# A nanobody against a rhodanese-like domain

The target is a rhodanese-like domain-containing protein from Jeotgalicoccus.

Target sequence: MDININEINTVLGKDGKVVIDVRETEELKETGFIPGAVHYPLSTFNLDELTLDKSKEYYLVCKSGGRSKRVQDHMLLHGYNANNIEGGMSEYHGVRSYF

Starting nanobody, numbered sequentially along the chain: EVQLVESGGGLVQPGGSLRLSCAASGVTGTISHVGWFRQAPGKGREFVATHEWKGGTDRTNYADSVKGRFTISRDNAGNSVYLQMNSLRAEDTAVYYCLFVTEGERSPLLSDYYWGQGTQVTVSS

Co-folded model of the target and the binder:
């Protein structure tokens, strides 16, 4: 189920739910990131290497939703519960952490 | 332009059967996967069945919840994929989406994913 970026607190930190930020590291440095999200940049995203837990629900975030949609489709094809966060970081109004 | 047209959904009693069809047009490139997914209200999109054709692979995969009841097939004369659904249960109620995936040149993340608009399946007495 896709959710809007400003609804992220409904899934962030919840048991069995994982928020993944797929932006590149330089983007996180420039704009900050959602505290509690896991960072797997698109450029190195590889399901075979990551060995993610298939019992969990994943929520994908990027800048505007495009990259995270591609990751969502890829994860769905391989049997993961994957959801795209609509709006992305460009529309995010909540708390940010910075490097 | 790629167009996917799904059909075959509807209302059926528990224990009944339905056959879903998905016809694709305008697909260019090598199809690597075809599949069916479903989404119940308030839930995420769930894997149901896939058929992989890439690299000498000829492999079908099913979600545990549908094994032995559902069969994916493909028309070898065209760009159609089917899902035969037998012994239907209330928990199979969902919108069903077909998927066609064309081969990405360098990475699976560069593949093109084509989703249908969905067809409703309702299993109710």
């Amino acid at each position: 189920m896709d959710i809007n970026i400003n609804e992220i607190n409904t899934v962030l930190g919840k048991d069995g739910k994982v928020v993944i930020d797929v932006r590149e590291t330089e983007e996180l440095k420039e704009t900050g990131f959602i505290p509690g999200a896991v960072h797997y940049p698109l450029s190195t995203f590889n399901l075979d290497e990551l060995t993610l837990d298939k019992s969990k629900e994943y929520y994908l975030v990027c800048k505007s939703g495009g990259r995270s949609k591609r990751v969502q489709d890829h994860m769905l094809l391989h049997g993961y519960n994957a959801n795209n966060i609509e709006g992305g970081m460009s529309e995010y109004h909540g708390v940010r952490s910075y490097f | 332009e790629v167009q996917l047209v799904e059909s075959g959904g509807g209302l059926v009693q528990p224990g009944g059967s339905l056959r879903l069809s998905c016809a694709a047009s305008g697909v260019t490139g090598t199809i690597s996967h075809v599949g069916w997914f479903r989404q119940a209200p308030g839930k995420g999109r769930e894997f149901v069945a896939t058929h992989e054709w890439k690299g000498g692979t000829d492999r079908t995969n099913y979600a545990d919840s549908v094994k032995g009841r559902f069969t994916i097939s493909r028309d070898n004369a065209g760009n159609s994929v089917y899902l035969q659904m037998n012994s239907l249960r209330a928990e199979d109620t969902a919108v069903y989406y077909c998927l066609f995936v064309t081969e990405g040149e360098r990475s699976p993340l560069l593949s093109d994913y084509y989703w249908g608009q969905g067809t409703q399946v309702t299993v109710s007495s």

All structures and binding outcomes here are computed predictions, and none comes from an assay.

## The loops and the target helix

Trial 1 makes the substitution p.Thr50Phe in the binder's CDR2, where threonine grazes target Leu77. Against the starting design, which is the initial baseline, this is computed to be strongly unfavorable. No reliable binding arrangement emerges, perhaps because the ring needs more room than this position offers.

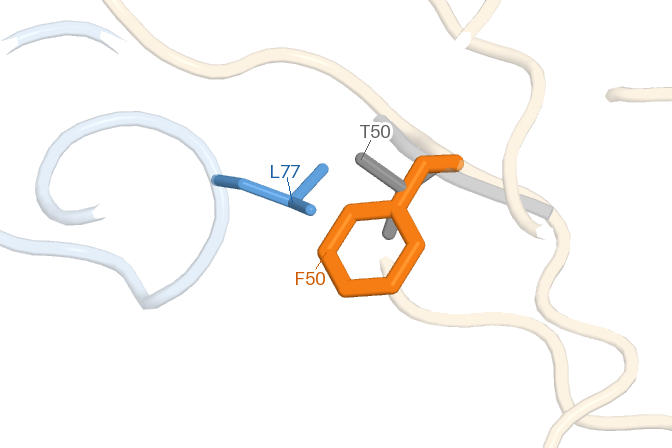
The p.Thr50Phe substitution near target Leu77, with the old side chain gray, the new one orange and target residues blue. These views use one predicted model apiece and draw its polar contacts as dashes; some don't hold up in repeat predictions, and the text doesn't count them.

Trial 2, p.Tyr113Arg, replaces a CDR3 tyrosine lying against Asp73, His74 and Leu77 of a target helix. The change is predicted to be highly damaging, and the binder's placement becomes uncertain. Arginine could in principle pair with target Asp73, but a flexible, charged chain probably covers this patch less well than a flat ring.

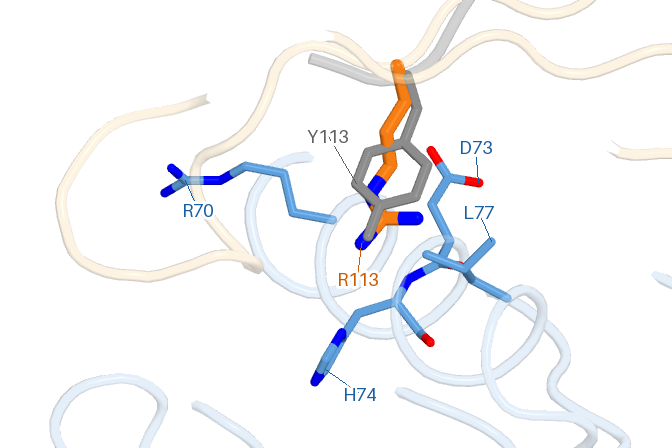
The p.Tyr113Arg variant laid onto the earlier pose, with target Arg70, Asp73, His74 and Leu77.

Trial 3 combines p.Leu109Ile/p.Leu110Tyr/p.Tyr113Arg in CDR3. Leu109 rests on target Val71 and His74, Leu110 brushes target Arg70, and Tyr113 covers its helical patch. The modelled interface deteriorates sharply, leaving no dependable pose. Arg113 alone has a similar effect, so little can be learned about its companions.

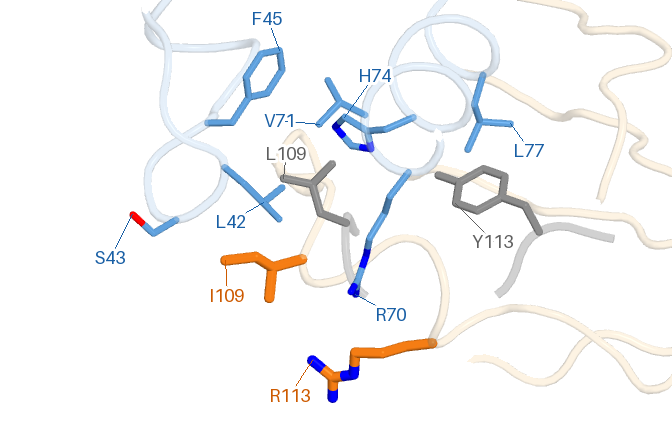
The p.Leu109Ile/p.Tyr113Arg substitutions, with target residues including Val71, His74 and Leu77.

## CDR1 and the CDR3 contact surface

Trial 4 introduces p.Gly29Lys at a CDR1 position with no consistent target contact. This is computed to be favorable, and the variant becomes the baseline. Lysine makes no lasting contact either, so the contacts do not explain the gain. Reduced loop flexibility or the added charge might contribute.

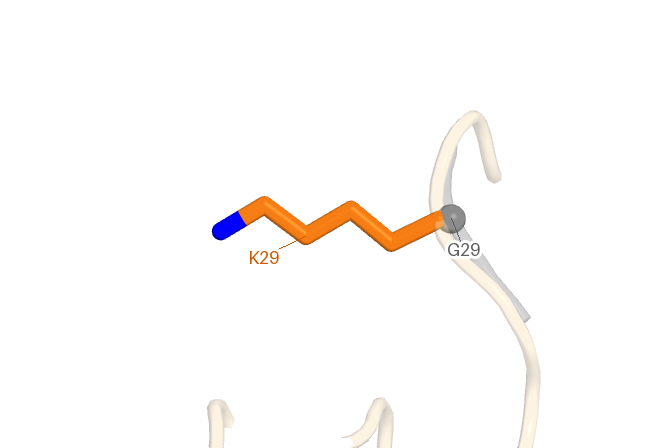
The p.Gly29Lys substitution, with no target residue close enough to draw.

Trial 5, p.Tyr113His, changes the ring that meets target Asp73, His74 and Leu77. It is expected to hurt binding badly, and the complex cannot be modelled with confidence. Histidine is aromatic but smaller and more polar, which suggests that ring size and hydrophobic surface matter here.

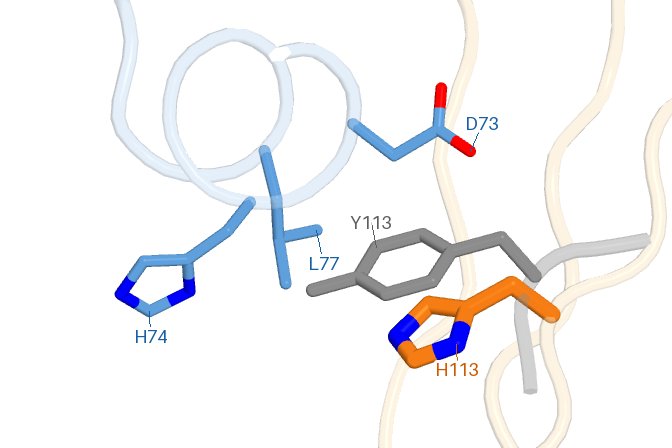
The p.Tyr113His variant laid onto the earlier pose, with target Asp73, His74 and Leu77.

Trial 6 tests p.Leu109His/p.Ser111Leu/p.Tyr113Arg. In the baseline, Leu109 touches target Phe45, Val71 and His74, the Ser111 backbone hydrogen-bonds to target Arg70, and Tyr113 sits as before. The set is predicted to be severely damaging, with no trustworthy pose. Arg113 could again account for this, so the other substitutions cannot be judged.

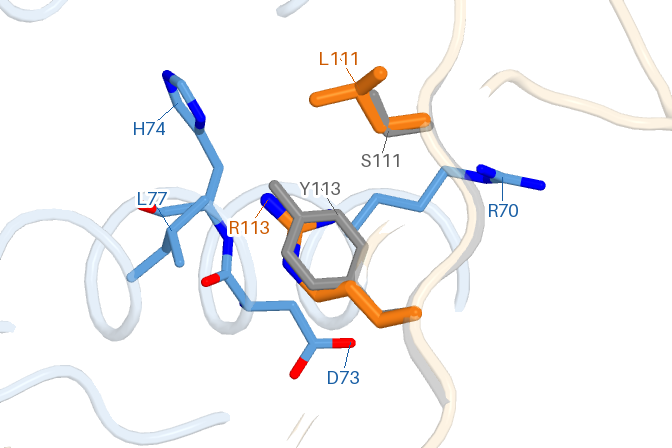
The p.Ser111Leu/p.Tyr113Arg substitutions laid onto the earlier pose, with target Arg70, Asp73, His74 and Leu77.

## CDR2 and the region around target Arg70

Trial 7 makes p.Thr57Ile in CDR2, where threonine has no regular contact with the target. The result is computed to be unfavorable. Isoleucine also finds no partner, and the contacts offer no explanation.

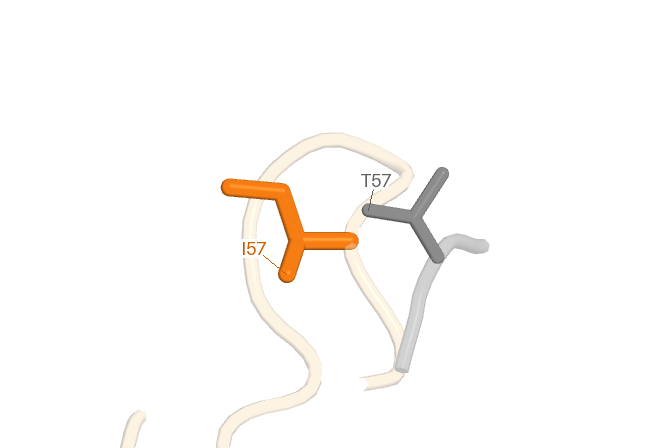
The p.Thr57Ile substitution, with no target residue near enough to show.

Trial 8, p.Lys54Ile, alters another CDR2 residue that does not engage the target. It is expected to hurt, so the baseline stands. Isoleucine likewise stays out of the interface, and any effect of the lost charge or added hydrophobicity is presumably indirect.

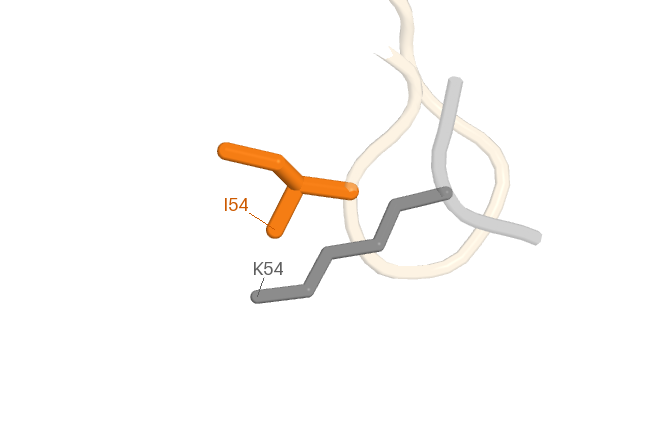
The p.Lys54Ile substitution, with no target residue within drawing range.

Trial 9 joins that substitution to changes in CDR3, giving p.Lys54Ile/p.Leu110Phe/p.Ser111Gly. Lys54 is out of contact, Leu110 skims target Arg70, and Ser111 bonds to the same arginine through its backbone. The modelled interface improves, and all three are carried into the new baseline.

Phe110 now lies against target Arg70, Gly111 keeps the backbone bond, and Ile54 still has no partner. Binder Leu109 gains contact with target Arg70 while losing target Phe45. Aromatic rings often pair well with arginine, and glycine may let the loop settle. Since Ile54 alone is unfavorable, the gain probably comes from CDR3, although neither substitution there is isolated.

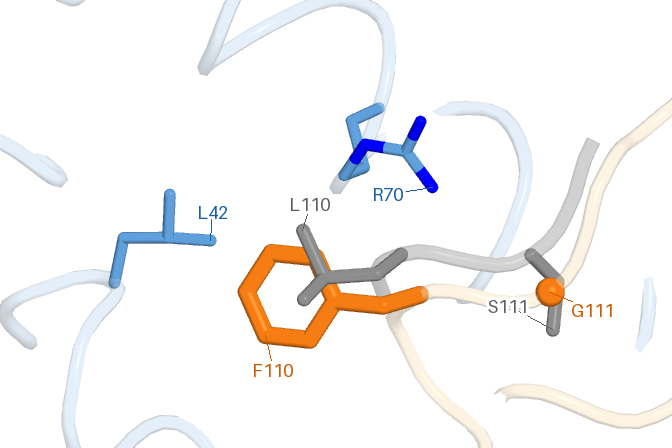
The p.Leu110Phe/p.Ser111Gly substitutions beside target Leu42 and Arg70.

## The loops around target His74 and Leu77

Trial 10 applies p.Leu99His/p.Pro108Ala/p.Leu109Ile. Leu99 and Pro108 only brush target Leu77 and His74, respectively. Leu109 nestles among target Leu42, Arg70, Val71 and His74, with a backbone hydrogen bond to Arg70. The combination is computed to be very unfavorable, and no clear pose results. Isoleucine branches closer to the backbone and may fit leucine's niche poorly, but either companion could be responsible.

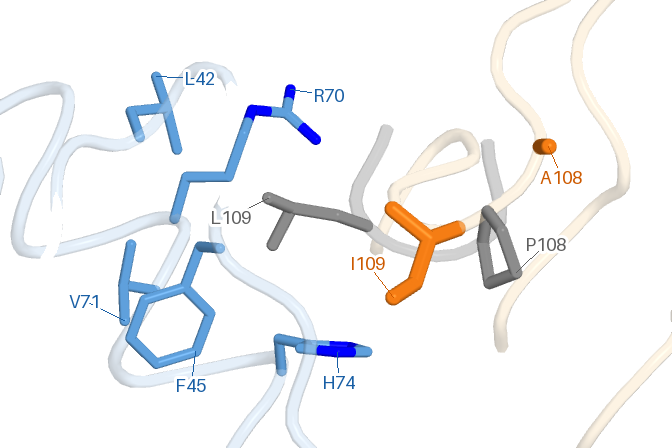
The p.Pro108Ala/p.Leu109Ile substitutions laid onto the earlier pose, with target Leu42, Phe45, Arg70, Val71 and His74.

Trial 11, p.Asp58Ser, removes a CDR2 charge that has no persistent target partner. It is predicted to be tolerated, with essentially no change, and the baseline keeps aspartate. Serine also stays out of contact, consistent with a position that contributes little.

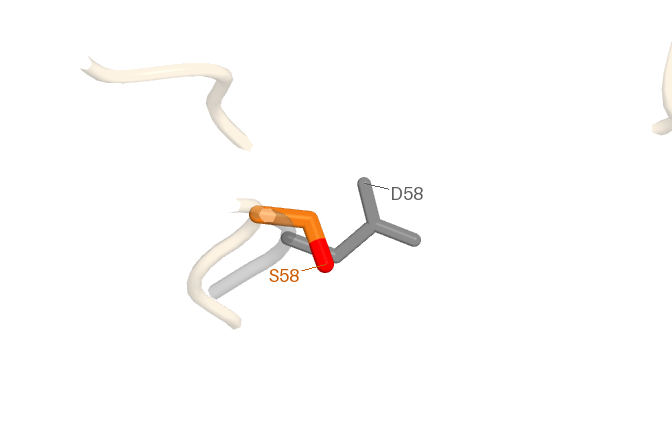
The p.Asp58Ser substitution, with no target residue close enough to appear.

Trial 12 puts p.Tyr113Met at the contact with target Asp73, His74 and Leu77. The modelled interface deteriorates greatly, and the binder has no well-defined position. Hydrophobicity alone seems insufficient: like arginine and histidine, methionine lacks tyrosine's broad, rigid face.

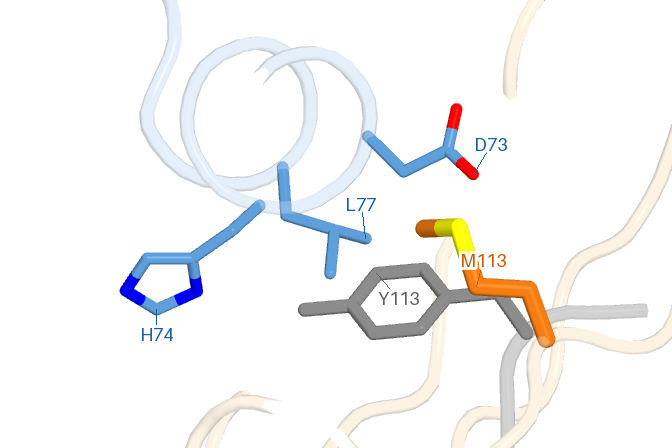
The p.Tyr113Met substitution beside target Asp73, His74 and Leu77.

Trial 13 makes p.Pro108Ser, where proline has only a glancing contact with target His74. This is predicted to be advantageous, and serine enters the baseline. Ser108 hydrogen-bonds to target His74 and His78. A small polar residue probably suits these histidines because it offers hydrogen-bond donors that proline lacks, without crowding them.

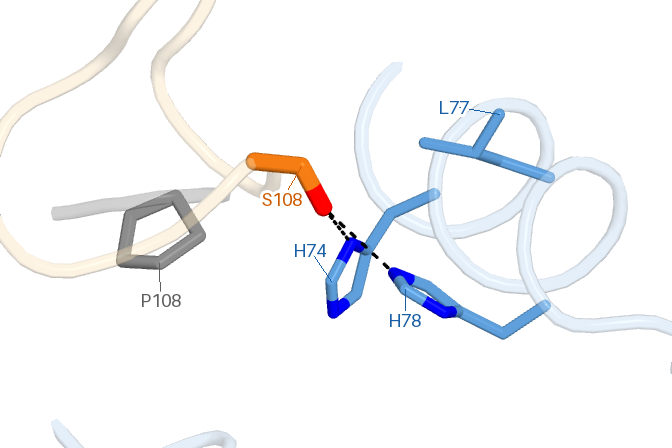
The p.Pro108Ser substitution beside target His74, Leu77 and His78.

Trial 14 tests p.Lys29Asp/p.Asp58Glu/p.Ser108Pro. Lys29 and Asp58 are out of contact, while Ser108 bonds to target His74 and His78. The set is expected to hurt. Asp29 and Glu58 find no partners, proline merely grazes target His74, Leu77 and His78, and binder Leu109 loses a backbone bond to target His74. The lost bonds are a plausible cause, in line with trial 13, although the charge reversal at binder position 29 may contribute.

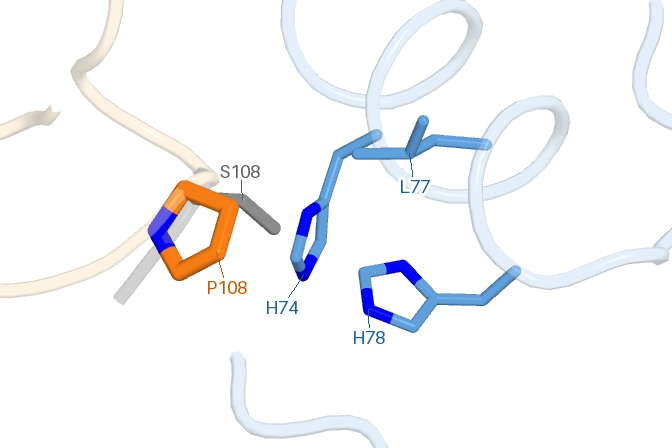
The p.Ser108Pro substitution beside target His74, Leu77 and His78.

Trial 15, p.Gly111Asn, adds a side chain where the binder's backbone bonds to target Arg70. It is computed to be markedly unfavorable. That bond survives, but binder Ser108 loses its bonds to target His74 and His78, and framework Phe37 loses contact with target Leu77. The larger residue may reshape the loop and so disturb contacts elsewhere.

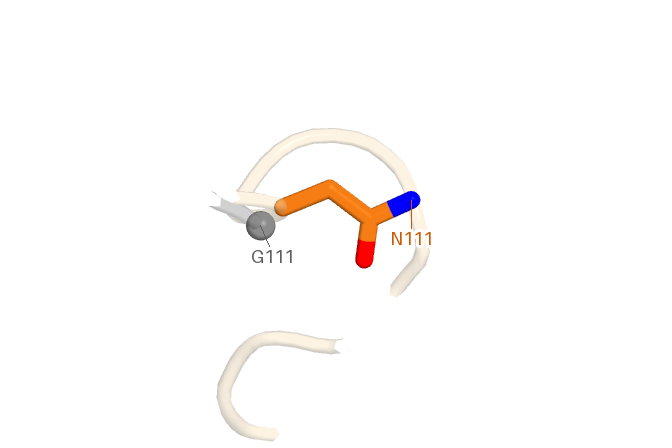
The p.Gly111Asn substitution, with no target residue near enough to draw.

## Binder Leu109 and its neighbors

Trial 16 combines p.Leu99Tyr/p.Leu109Phe/p.Tyr113Phe. Leu99 lightly touches target Leu77, and Tyr113 covers its usual patch. Leu109 now sits among target Leu42, Phe45, Arg70, Val71 and His74, with backbone bonds to Arg70 and His74. The change is predicted to be highly damaging, leaving the pose unresolved. Rings may be too bulky at binder positions 99 or 109, but their effects cannot be separated from the loss of the Tyr113 hydroxyl.

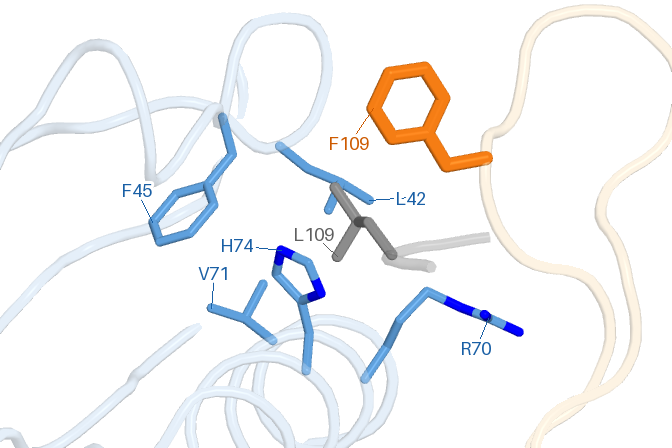
The p.Leu109Phe substitution laid onto the earlier pose, with target Leu42, Phe45, Arg70, Val71 and His74.

Trial 17 makes p.Thr50Ser/p.Ser108Arg/p.Leu109Ile. Thr50 skims target Leu77, Ser108 bonds to the target histidines, and Leu109 fills its niche. The modelled interface deteriorates severely.

Ser50 keeps the light contact, but Arg108 has no stable partner and Ile109 only brushes target Leu42. Binder Phe110 takes over contacts with target Phe45, Val71 and His74. Meanwhile, binder Val101 loses target Leu77, and Gly111 loses its bond to target Arg70. CDR3 appears to have shifted, though no single substitution can be blamed.

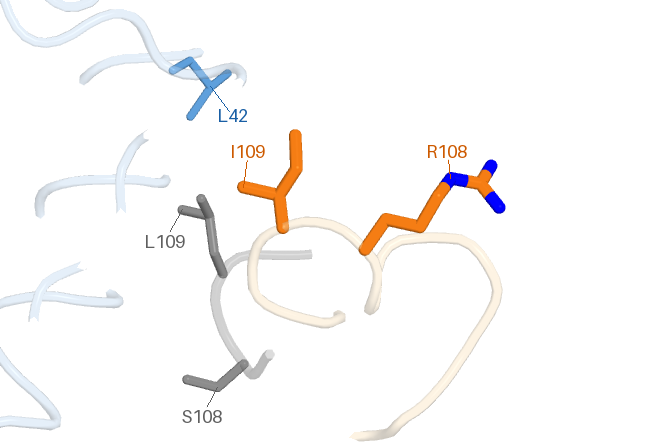
The p.Ser108Arg/p.Leu109Ile substitutions near target Leu42, with the old binder laid onto the new pose.

Trial 18 introduces p.Ser108Pro/p.Gly111Ser/p.Tyr113Phe, replacing the residues that bond to the target histidines, bond to target Arg70 and cover the helical patch, respectively. This is expected to hurt substantially.

Phe113 keeps tyrosine's contacts and Ser111 keeps the backbone bond, but Pro108 rests on target His74 without hydrogen bonding. Binder Phe37, Phe47 and Leu109 lose target Leu77, Gly79 and Arg70, respectively. Reverting positions 108 and 111 probably explains part of the decline, and the effect of Phe113 remains uncertain.

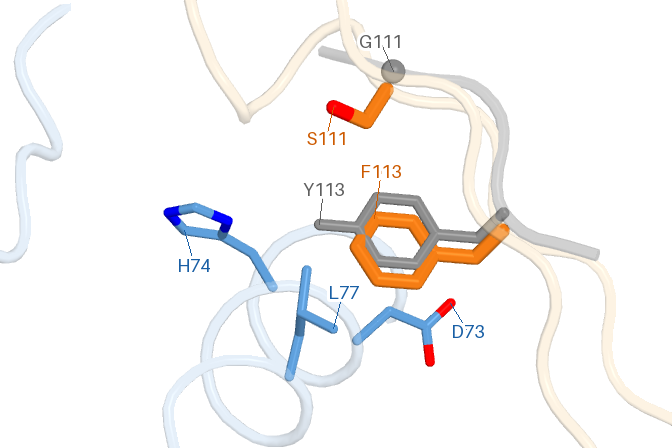
The p.Gly111Ser/p.Tyr113Phe substitutions, with target Asp73, His74 and Leu77.

Trial 19 tests p.Val101Ala/p.Ser108Ile/p.Leu109Tyr. Val101 lies against target Leu77, while Ser108 and Leu109 hold their places beside target His74. The set is computed to be unfavorable and is not retained.

Ala101 only grazes target Leu77, Ile108 meets target Asn46, and Tyr109 has no lasting contact. Binder Glu103 now bonds to target His74 and His78 and touches target Leu77, which binder Phe37 and Tyr113 both lose. This rearrangement seems to compensate only partly for the lost contacts.

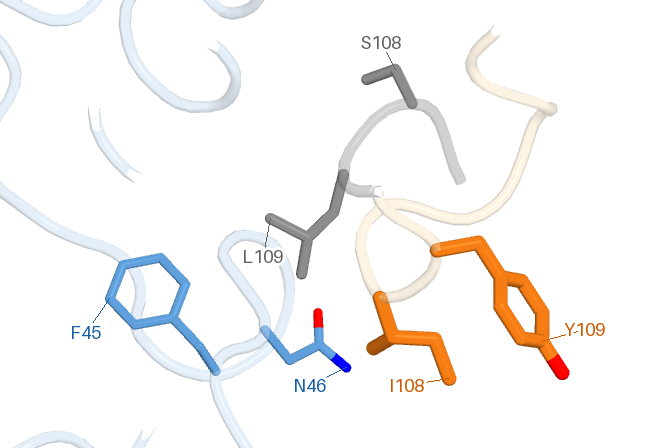
The p.Ser108Ile/p.Leu109Tyr substitutions near target Phe45 and Asn46, with the old binder laid onto the new pose.

## What the target asks of a binder

The best design is the baseline from trial 13, carrying p.Gly29Lys/p.Lys54Ile/p.Pro108Ser/p.Leu110Phe/p.Ser111Gly. It is predicted to bind far better than the starting nanobody, with a confidently modelled interface.

Final sequence: EVQLVESGGGLVQPGGSLRLSCAASGVTKTISHVGWFRQAPGKGREFVATHEWIGGTDRTNYADSVKGRFTISRDNAGNSVYLQMNSLRAEDTAVYYCLFVTEGERSSLFGDYYWGQGTQVTVSS

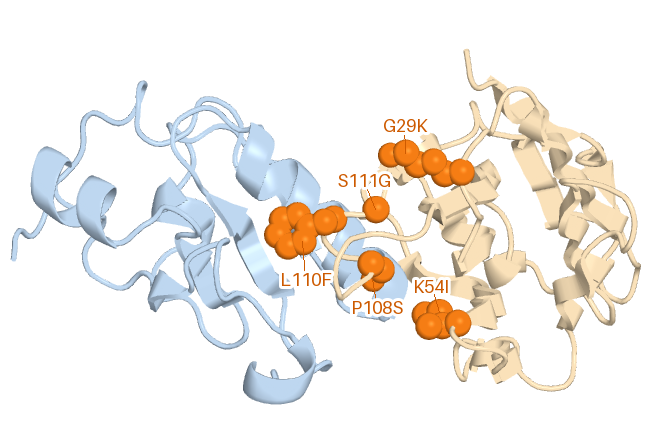
The whole final complex, with the target pale blue, the binder pale orange and side chains that differ from the start as orange spheres.

The predictions favor a binder that covers the target helix from Arg70 to His78, chiefly with CDR3. Binder position 113 needs a broad aromatic ring over target Asp73, His74 and Leu77, and tyrosine is the supported choice. Leucine suits the largely hydrophobic niche at position 109, although its alternatives appear only in combinations. Serine at 108 supplies hydrogen bonds to target His74 and His78, while Phe110 and Gly111, favored as a pair, engage target Arg70.

Around this core, binder His33, Phe37 and Val101 meet target Leu77. In the framework, Phe37 and Trp115 contact target Leu76, Trp115 also bonds to target Asp73, and Phe47 rests on target Gly79. Lysine is favored over glycine at binder position 29, for reasons the contacts do not reveal.

The predictions argue against arginine, histidine or methionine at binder position 113, phenylalanine at 50, asparagine at 111 and proline at 108. They also discourage isoleucine at 54 or 57 as a lone change, where added hydrophobic surface finds no partner on the target.